Client: My target is the tail terminator protein: MSDVRVVGDPVPPVKAYLAAFWGARVRIADEVPDDWHVETDVPLIVVDDDGGPIDWPVKSDPLVRCGIYANGKQTAKNLRRITMGALLAEPIPGIAHIQRTGIGYVDARDPDTGADIASFTVTATVRTEVITV

My starting design is a 74-residue minibinder: SKEDREEAETVMEMYSIAVPLIEQGPIDAPVLLKIFRIFEYQLRLAREPESQRRLREAVEGARRLLKKYFNVNV

This is the structural model for those sequences.
């Protein structure tokens, strides 16, 4: 058998959308890069998948977490509001939809980089995929 | 509808905080153009008169910011 159905991955589509939206003004990644410095570089958004319910073989509803790293708490919080607004306000290729439920805010400080973090979660519905192995 | 009001609220939140981010640097002309296009998209979908009015305000506001800060006419 060469085809396998798998749970969809929401992270690449969300990263691609946010990279297109922000361009060079904000860096998008799936982990904090070793070469990112809060005082000199553009703000950073780290996108991660916290998992969620699976309605096999149709779809899943993962929580997608976006952590905004910036030099300044208010800057991070303002970027969070714009970023979440963009994800909610238009279709994202590769995402069936972003649910308005499950939105959660967390504020923190990253001791490793010294950045202020403003994070949010949204529930992204993604379809299962068939891949060739 | 509930969806119509929620989309208008999302757009108005984005508009209300755009000015500080332009002045502080993350929002440049390309980003503000994308925000403007999102507002136009949501205005096309809006059905309730109050949502339409708020979305027209956001569209016109973003148009003015594009002109004021970046000399871009849309």
């Amino acid at each position: 058998m060469s085809d396998v159905r798998v749970v969809g991955d929401p992270v690449p589509p969300v990263k691609a959308y946010l990279a297109a939206f922000w361009g060079a003004r904000v860096r998008i990644a799936d982990e904090v890069p070793d070469d990112w410095h809060v005082e000199t570089d553009v703000p950073l958004i780290v996108v991660d998948d916290d998992g969620g319910p699976i309605d096999w073989p149709v779809k899943s509803d993962p929580l997608v977490r976006c952590g905004i790293y910036a030099n300044g708490k208010q800057t991070a919080k303002n970027l969070r509001r714009i970023t979440m607004g963009a994800l909610l306000a238009e279709p994202i290729p590769g995402i069936a939809h972003i649910q308005r439920t499950g939105i959660g805010y967390v504020d923190a400080r990253d001791p490793d980089t010294g950045a202020d973090i403003a994070s949010f979660t949204v529930t992204a519905t993604v379809r299962t995929e068939v891949i060739t192995v | 509808s509930k969806e119509d009001r929620e989309e208008a609220e999302t757009v108005m939140e984005m508009y209300s905080i755009a000015v500080p981010l332009i002045e502080q640097g993350p929002i440049d002309a390309p980003v503000l153009l994308k925000i403007f296009r999102i507002f136009e998209y949501q205005l096309r979908l809006a059905r309730e008169p109050e949502s339409q009015r708020r979305l027209r305000e956001a569209v016109e506001g973003a148009r003015r910011l594009l002109k004021k800060y970046f000399n871009v006419n849309v």

Where do they meet?

Consultant: On a mostly helical site. The binder's first helix lays T10, M14, I17 and L21 along target residues N78 to A86, while binder E6, E7 and T10 reach target R100. A loop passes target W22, R25 and L79, and the second helix covers target A20, F21 and A89 to P91. All structures and binding outcomes here are predictions, without experimental support. Each variant is compared with the parent sequence, meaning the best design so far.

Client: What is the expected outcome of E6Y with V31F?

Consultant: Binding is likely much impaired. In the parent sequence, E6 rests against target R100, and V31 against target F21 and W22. Phenylalanine may crowd those rings, but the variant has no reliable pose, and either change could be responsible.

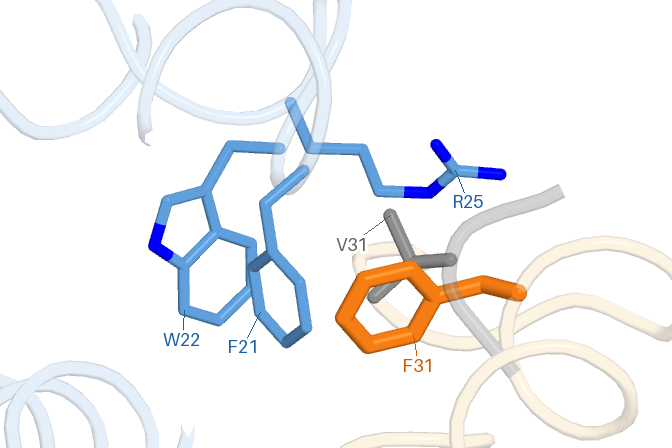
V31F beside target F21, W22 and R25, with the old side chain gray, the new one orange and target residues blue. Here and below, any dashes link polar atoms that lie close in one sampled model; only those that persist from model to model count as bonds in the text.

Client: Is E6Q with K34F enhancing, neutral or detrimental?

Consultant: Strongly detrimental to predicted affinity. Binder K34 lies against target A20 and F21 and hydrogen-bonds to the A20 backbone. A phenylalanine side chain cannot make that bond, and Q6 removes a charge near target R100, though the new placement is too uncertain to confirm either explanation.

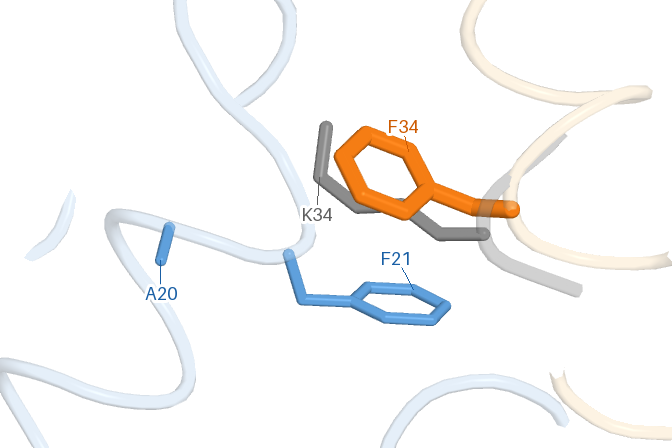
K34F near target A20 and F21, overlaid on the earlier design's pose.

Client: Weaker or stronger with M14L and K34F?

Consultant: Much weaker, by prediction, with no dependable arrangement. Binder M14 originally covers target I82, G85 and A86, where branched leucine may fit differently. K34F recurs in these setbacks, making it suspect, but it is not isolated.

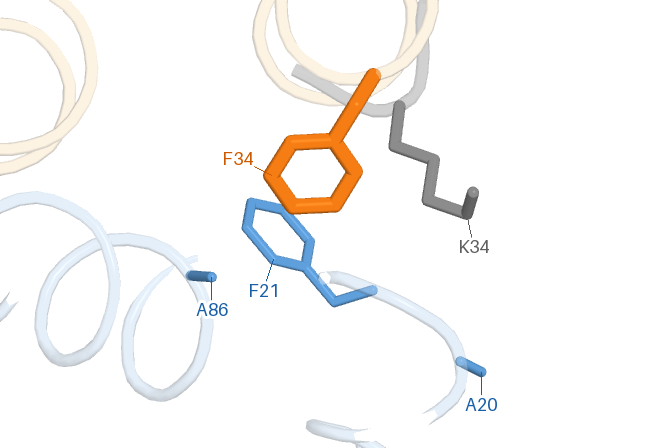
K34F with target A20, F21 and A86, overlaid on the earlier design's pose.

Client: How should E7F with D28E compare?

Consultant: Likely far worse. Phenylalanine cannot keep E7's salt bridge to target R100, and glutamate lengthens the acidic side chain lying against target R25. The complex is too poorly defined to say which matters.

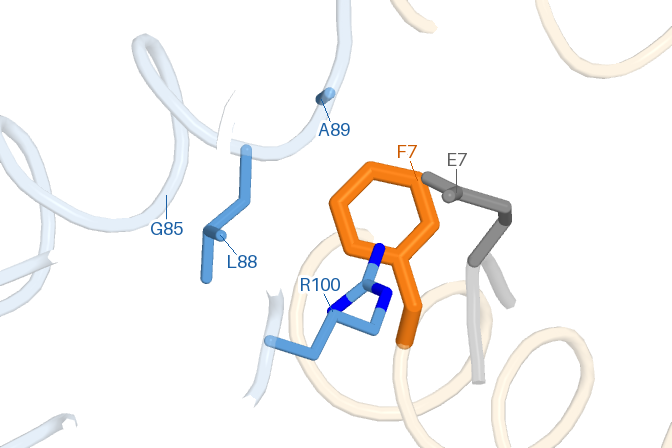
E7F near target G85, L88, A89 and R100, overlaid on the earlier design's pose.

Client: How would you classify T10Y with Y41I?

Consultant: As highly detrimental in the model. Binder T10 sits against target G85 and hydrogen-bonds to R100; Y10 meets target L88 instead, and binder E6 leaves R100 too. Binder Y41 covers target E90 and P91, whereas I41 finds no lasting partner. Both changes give up contacts, and a new bond from binder K34 to the target F21 backbone apparently cannot compensate.

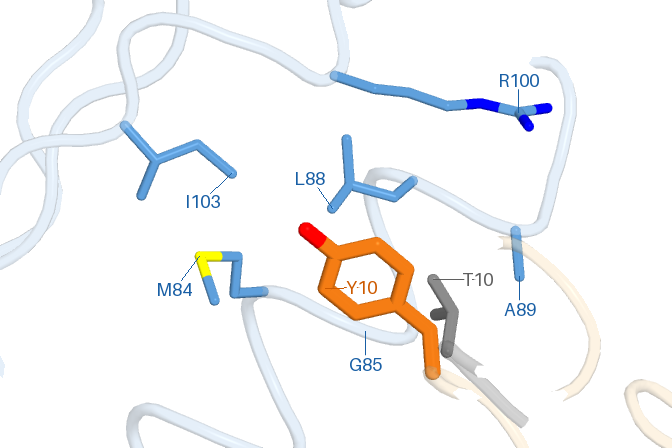
T10Y among target G85, L88, A89 and R100.

Client: Is the binder weaker or stronger with D28I alone?

Consultant: It is predicted to be far weaker. D28, in the binder's loop, lies against target R25. Isoleucine removes a negative charge beside that arginine, a plausible cause, although no trustworthy pose emerges. The starting design remains the parent sequence.

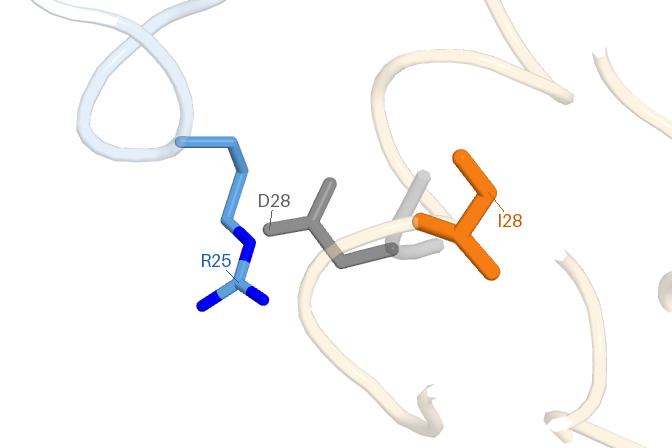
D28I beside target R25, overlaid on the earlier design's pose.

Client: What do you expect from E7L with P26L?

Consultant: Binding is likely much improved, and both changes carry forward. L7 gives up the salt bridge and only grazes target L88, A89 and R100. In the loop, L26 keeps proline's contact with target L79 and adds P43, while binder M14 loses target A86. Broader nonpolar contact or a freer loop backbone may help, but neither change can take the credit alone.

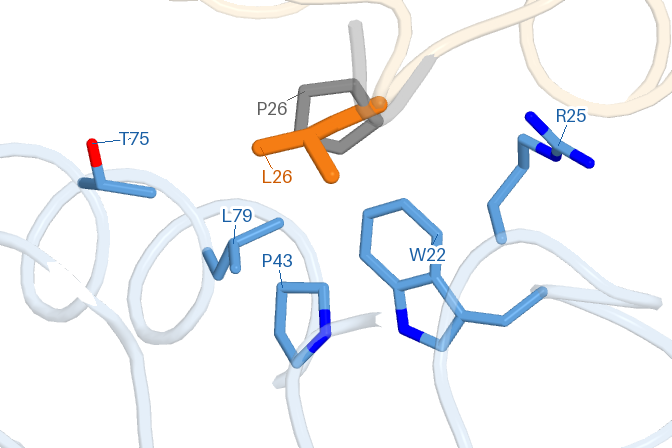
P26L among target W22, R25, P43, T75 and L79.

Client: Does I17V enhance affinity, harm it or leave it alone?

Consultant: It enhances predicted affinity and joins the parent sequence. Valine, one carbon smaller, touches the same target residues, N78, R81 and I82. Binder M14 regains target A86 and binder I27 reaches target I82, so the smaller side chain may let its neighbours settle. That comes despite losing binder E13's salt bridge to target R81 and binder K34's bond to target A20.

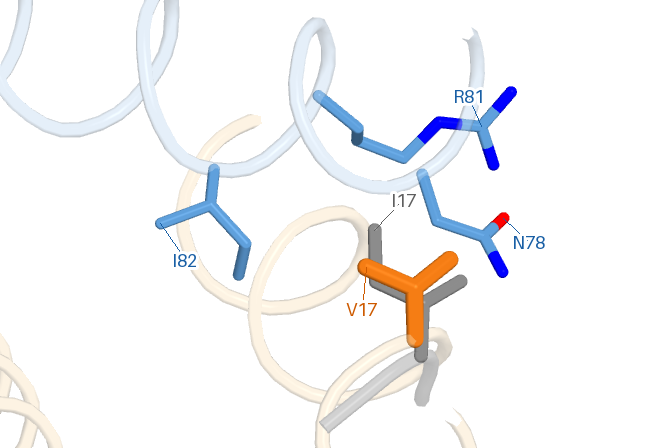
I17V against target N78, R81 and I82.

Client: Weaker or stronger with Y15W?

Consultant: Neither, as modelled, so Y15 stays. Neither ring at this first-helix position makes sustained contact with the target, which probably explains the indifference.

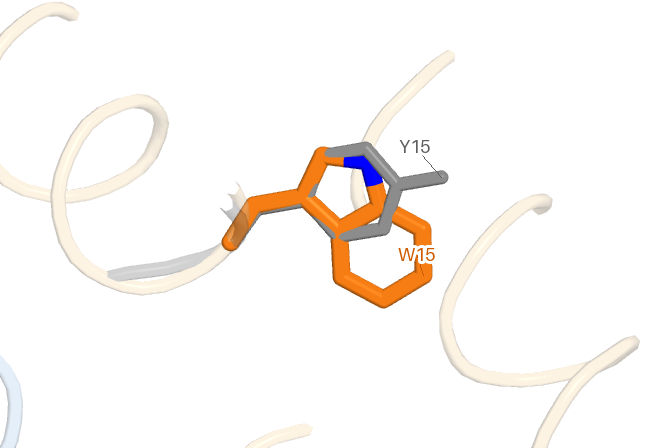
Y15W, with no target residue close enough to draw.

Client: What is the outlook for M14F?

Consultant: Likely severely impaired binding. Flexible methionine fits over target I82, G85 and A86, while phenylalanine holds no stable contact. Binder T10 also loses target G85 and R100, and binder L26 loses target L79, although binder K34 gains bonds to the target backbone at A20 and F21. I infer that the rigid ring cannot fit and displaces the helix.

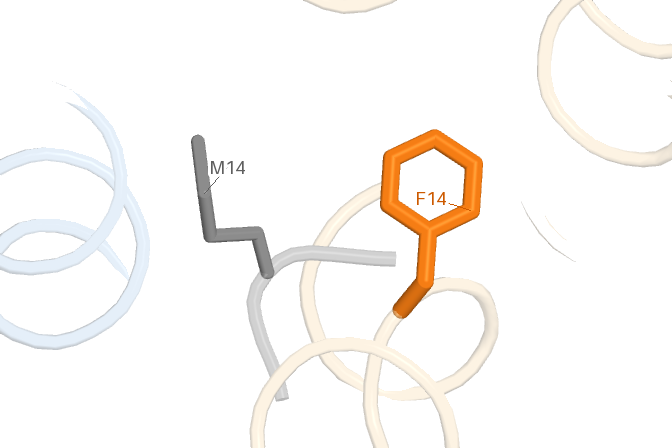
M14F, with the old binder overlaid on the new pose and no target residue close enough to draw.

Client: Enhancing, neutral or detrimental: V31D?

Consultant: Detrimental, according to the prediction. This second-helix position trades packing against target F21 and W22 for a salt bridge to R25. Binder L26 shifts from target P43 and L79 to T75 and a backbone hydrogen bond with R25, and binder I27 leaves target I82. The new polar contacts seem a poor exchange for covering the aromatic patch.

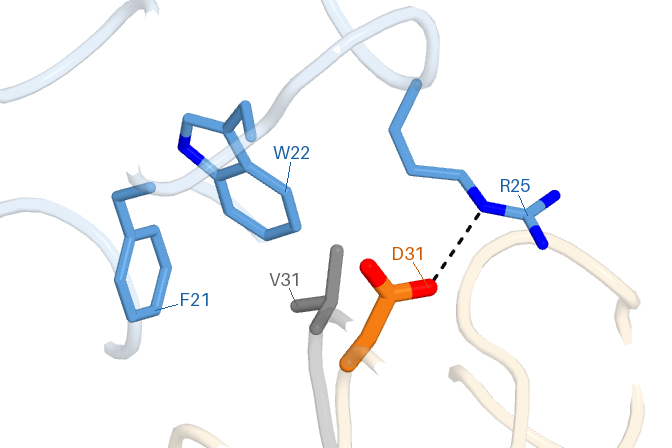
V31D beside target F21, W22 and R25.

Client: Do L7M and P30D make binding weaker or stronger?

Consultant: Neither is expected, and the parent sequence stands. M7 settles against target L88 and A89, which leucine only brushes, and binder E6 gains a salt bridge and a backbone hydrogen bond to target R100. Binder position 30 has no steady partner either way. The added contacts bring no clear benefit.

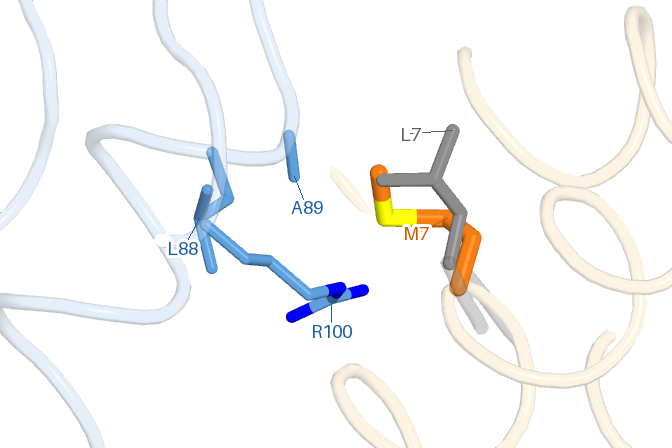
L7M near target L88, A89 and R100.

Client: How does A18L with Q24E compare with the parent sequence?

Consultant: Likely comparable, so neither is kept. L18 just reaches target I82, where alanine makes no regular contact, while binder I27 loses I82. At the first helix's end, glutamate preserves glutamine's hydrogen bond to target T75.

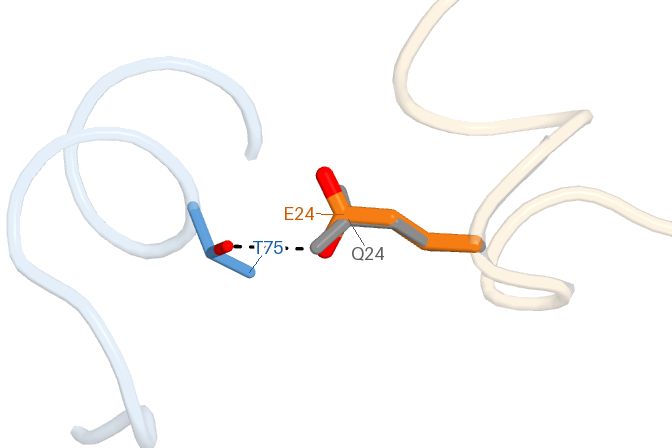
Q24E beside target T75.

Client: Which category fits V17A with Y41R?

Consultant: Neutral for computed affinity, so the parent sequence holds. A17 still touches target N78, R81 and I82. R41 replaces tyrosine's packing against target E90 and P91 with a hydrogen bond to the A89 backbone. Binder E6 engages target R100, perhaps offsetting the contacts that binder L26, I27 and I38 lose with target L79, I82 and F21, respectively.

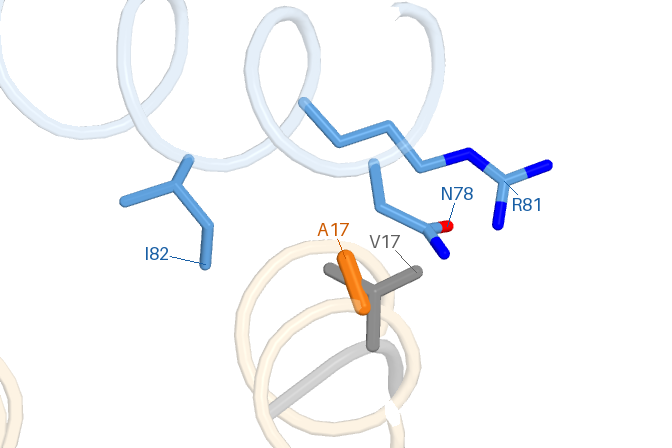
V17A against target N78, R81 and I82.

Client: Weaker or stronger with Q24E by itself?

Consultant: Neither, by prediction, and Q24 stays. Glutamate keeps the hydrogen bond to target T75 and adds some packing there. Both amide and carboxylate can accept a bond from threonine's hydroxyl, which may make them interchangeable.

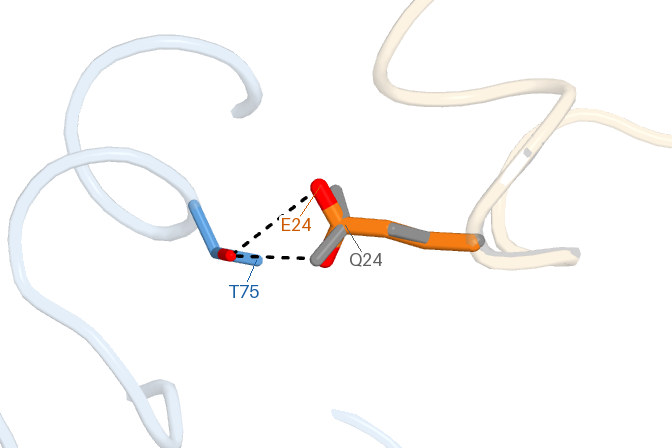
Q24E with target T75.

Client: And the expected result of V17A alone?

Consultant: Likely comparable, so V17 stays. Alanine retains target N78, R81 and I82, though the binder's loop loses contact with target L79 and I82 through L26 and I27, along with D28's salt bridge to target R25. Those losses do not explain the even result, but binder position 17 seems to need little bulk.

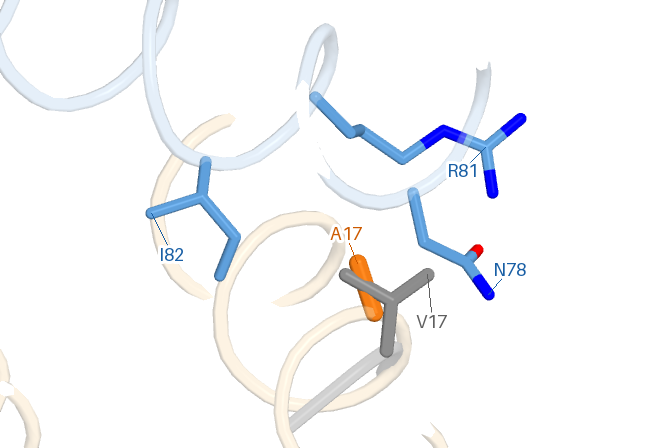
V17A beside target N78, R81 and I82.

Client: Is L7M with L26Q enhancing, neutral or detrimental?

Consultant: Neutral in the model, and neither is adopted. M7 again lies more fully against target L88 and A89. Q26 keeps target P43 but swaps L79 for T75. Binder E13 regains its salt bridge to target R81, while binder I27 loses target I82. A polar residue thus seems tolerable at binder position 26, at least alongside M7.

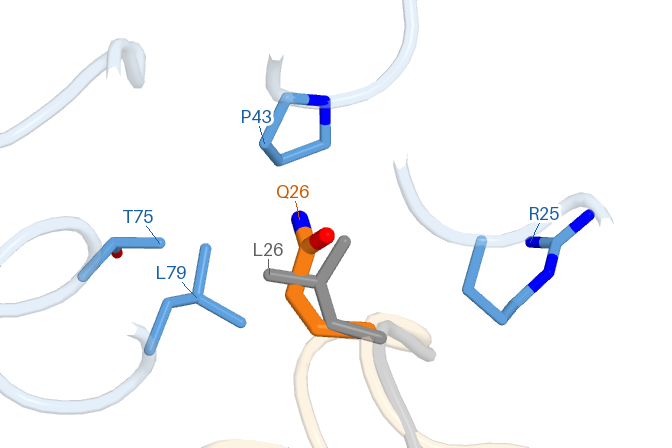
L26Q among target R25, P43, T75 and L79.

Client: Which design ranks best overall?

Consultant: The one carrying E7L, P26L and I17V. It is predicted to bind far better than the start, with a confidently modelled interface.

Its sequence is: SKEDRELAETVMEMYSVAVPLIEQGLIDAPVLLKIFRIFEYQLRLAREPESQRRLREAVEGARRLLKKYFNVNV

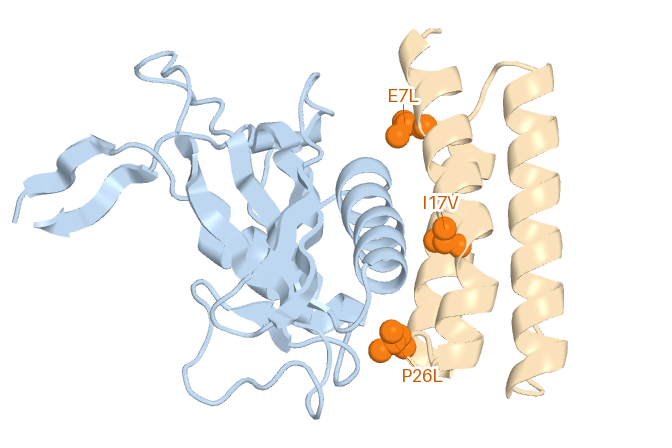
The whole final complex, with the target pale blue, the binder pale orange and side chains that differ from the start as orange spheres.

Client: What does this target want from a binder?

Consultant: The predictions favor a nonpolar core with carefully sized side chains. On the binder's first helix, that means flexible M14 over target I82, G85 and A86, small valine or alanine at 17, and L21 against target N78, L79 and I82. On the second, V31, I35 and I38 cover target F21, while the loop's I27 meets target W22. Binder L21, I27, I35 and I38 are never varied, so their case rests on contacts alone.

Around that core, the predictions favor polar partners: binder T10 for target R100, glutamine or glutamate at 24 for target T75, and D28 for target R25. Leucines at binder positions 7 and 26 help as a pair, with methionine and glutamine, respectively, doing about as well.

Avoid phenylalanine at binder position 14, isoleucine at 28 and aspartate at 31, each of which lowers predicted binding alone. Be wary also of aromatic rings at 6, 7, 10, 31 and 34, and of isoleucine at 41, though that evidence comes only from paired changes.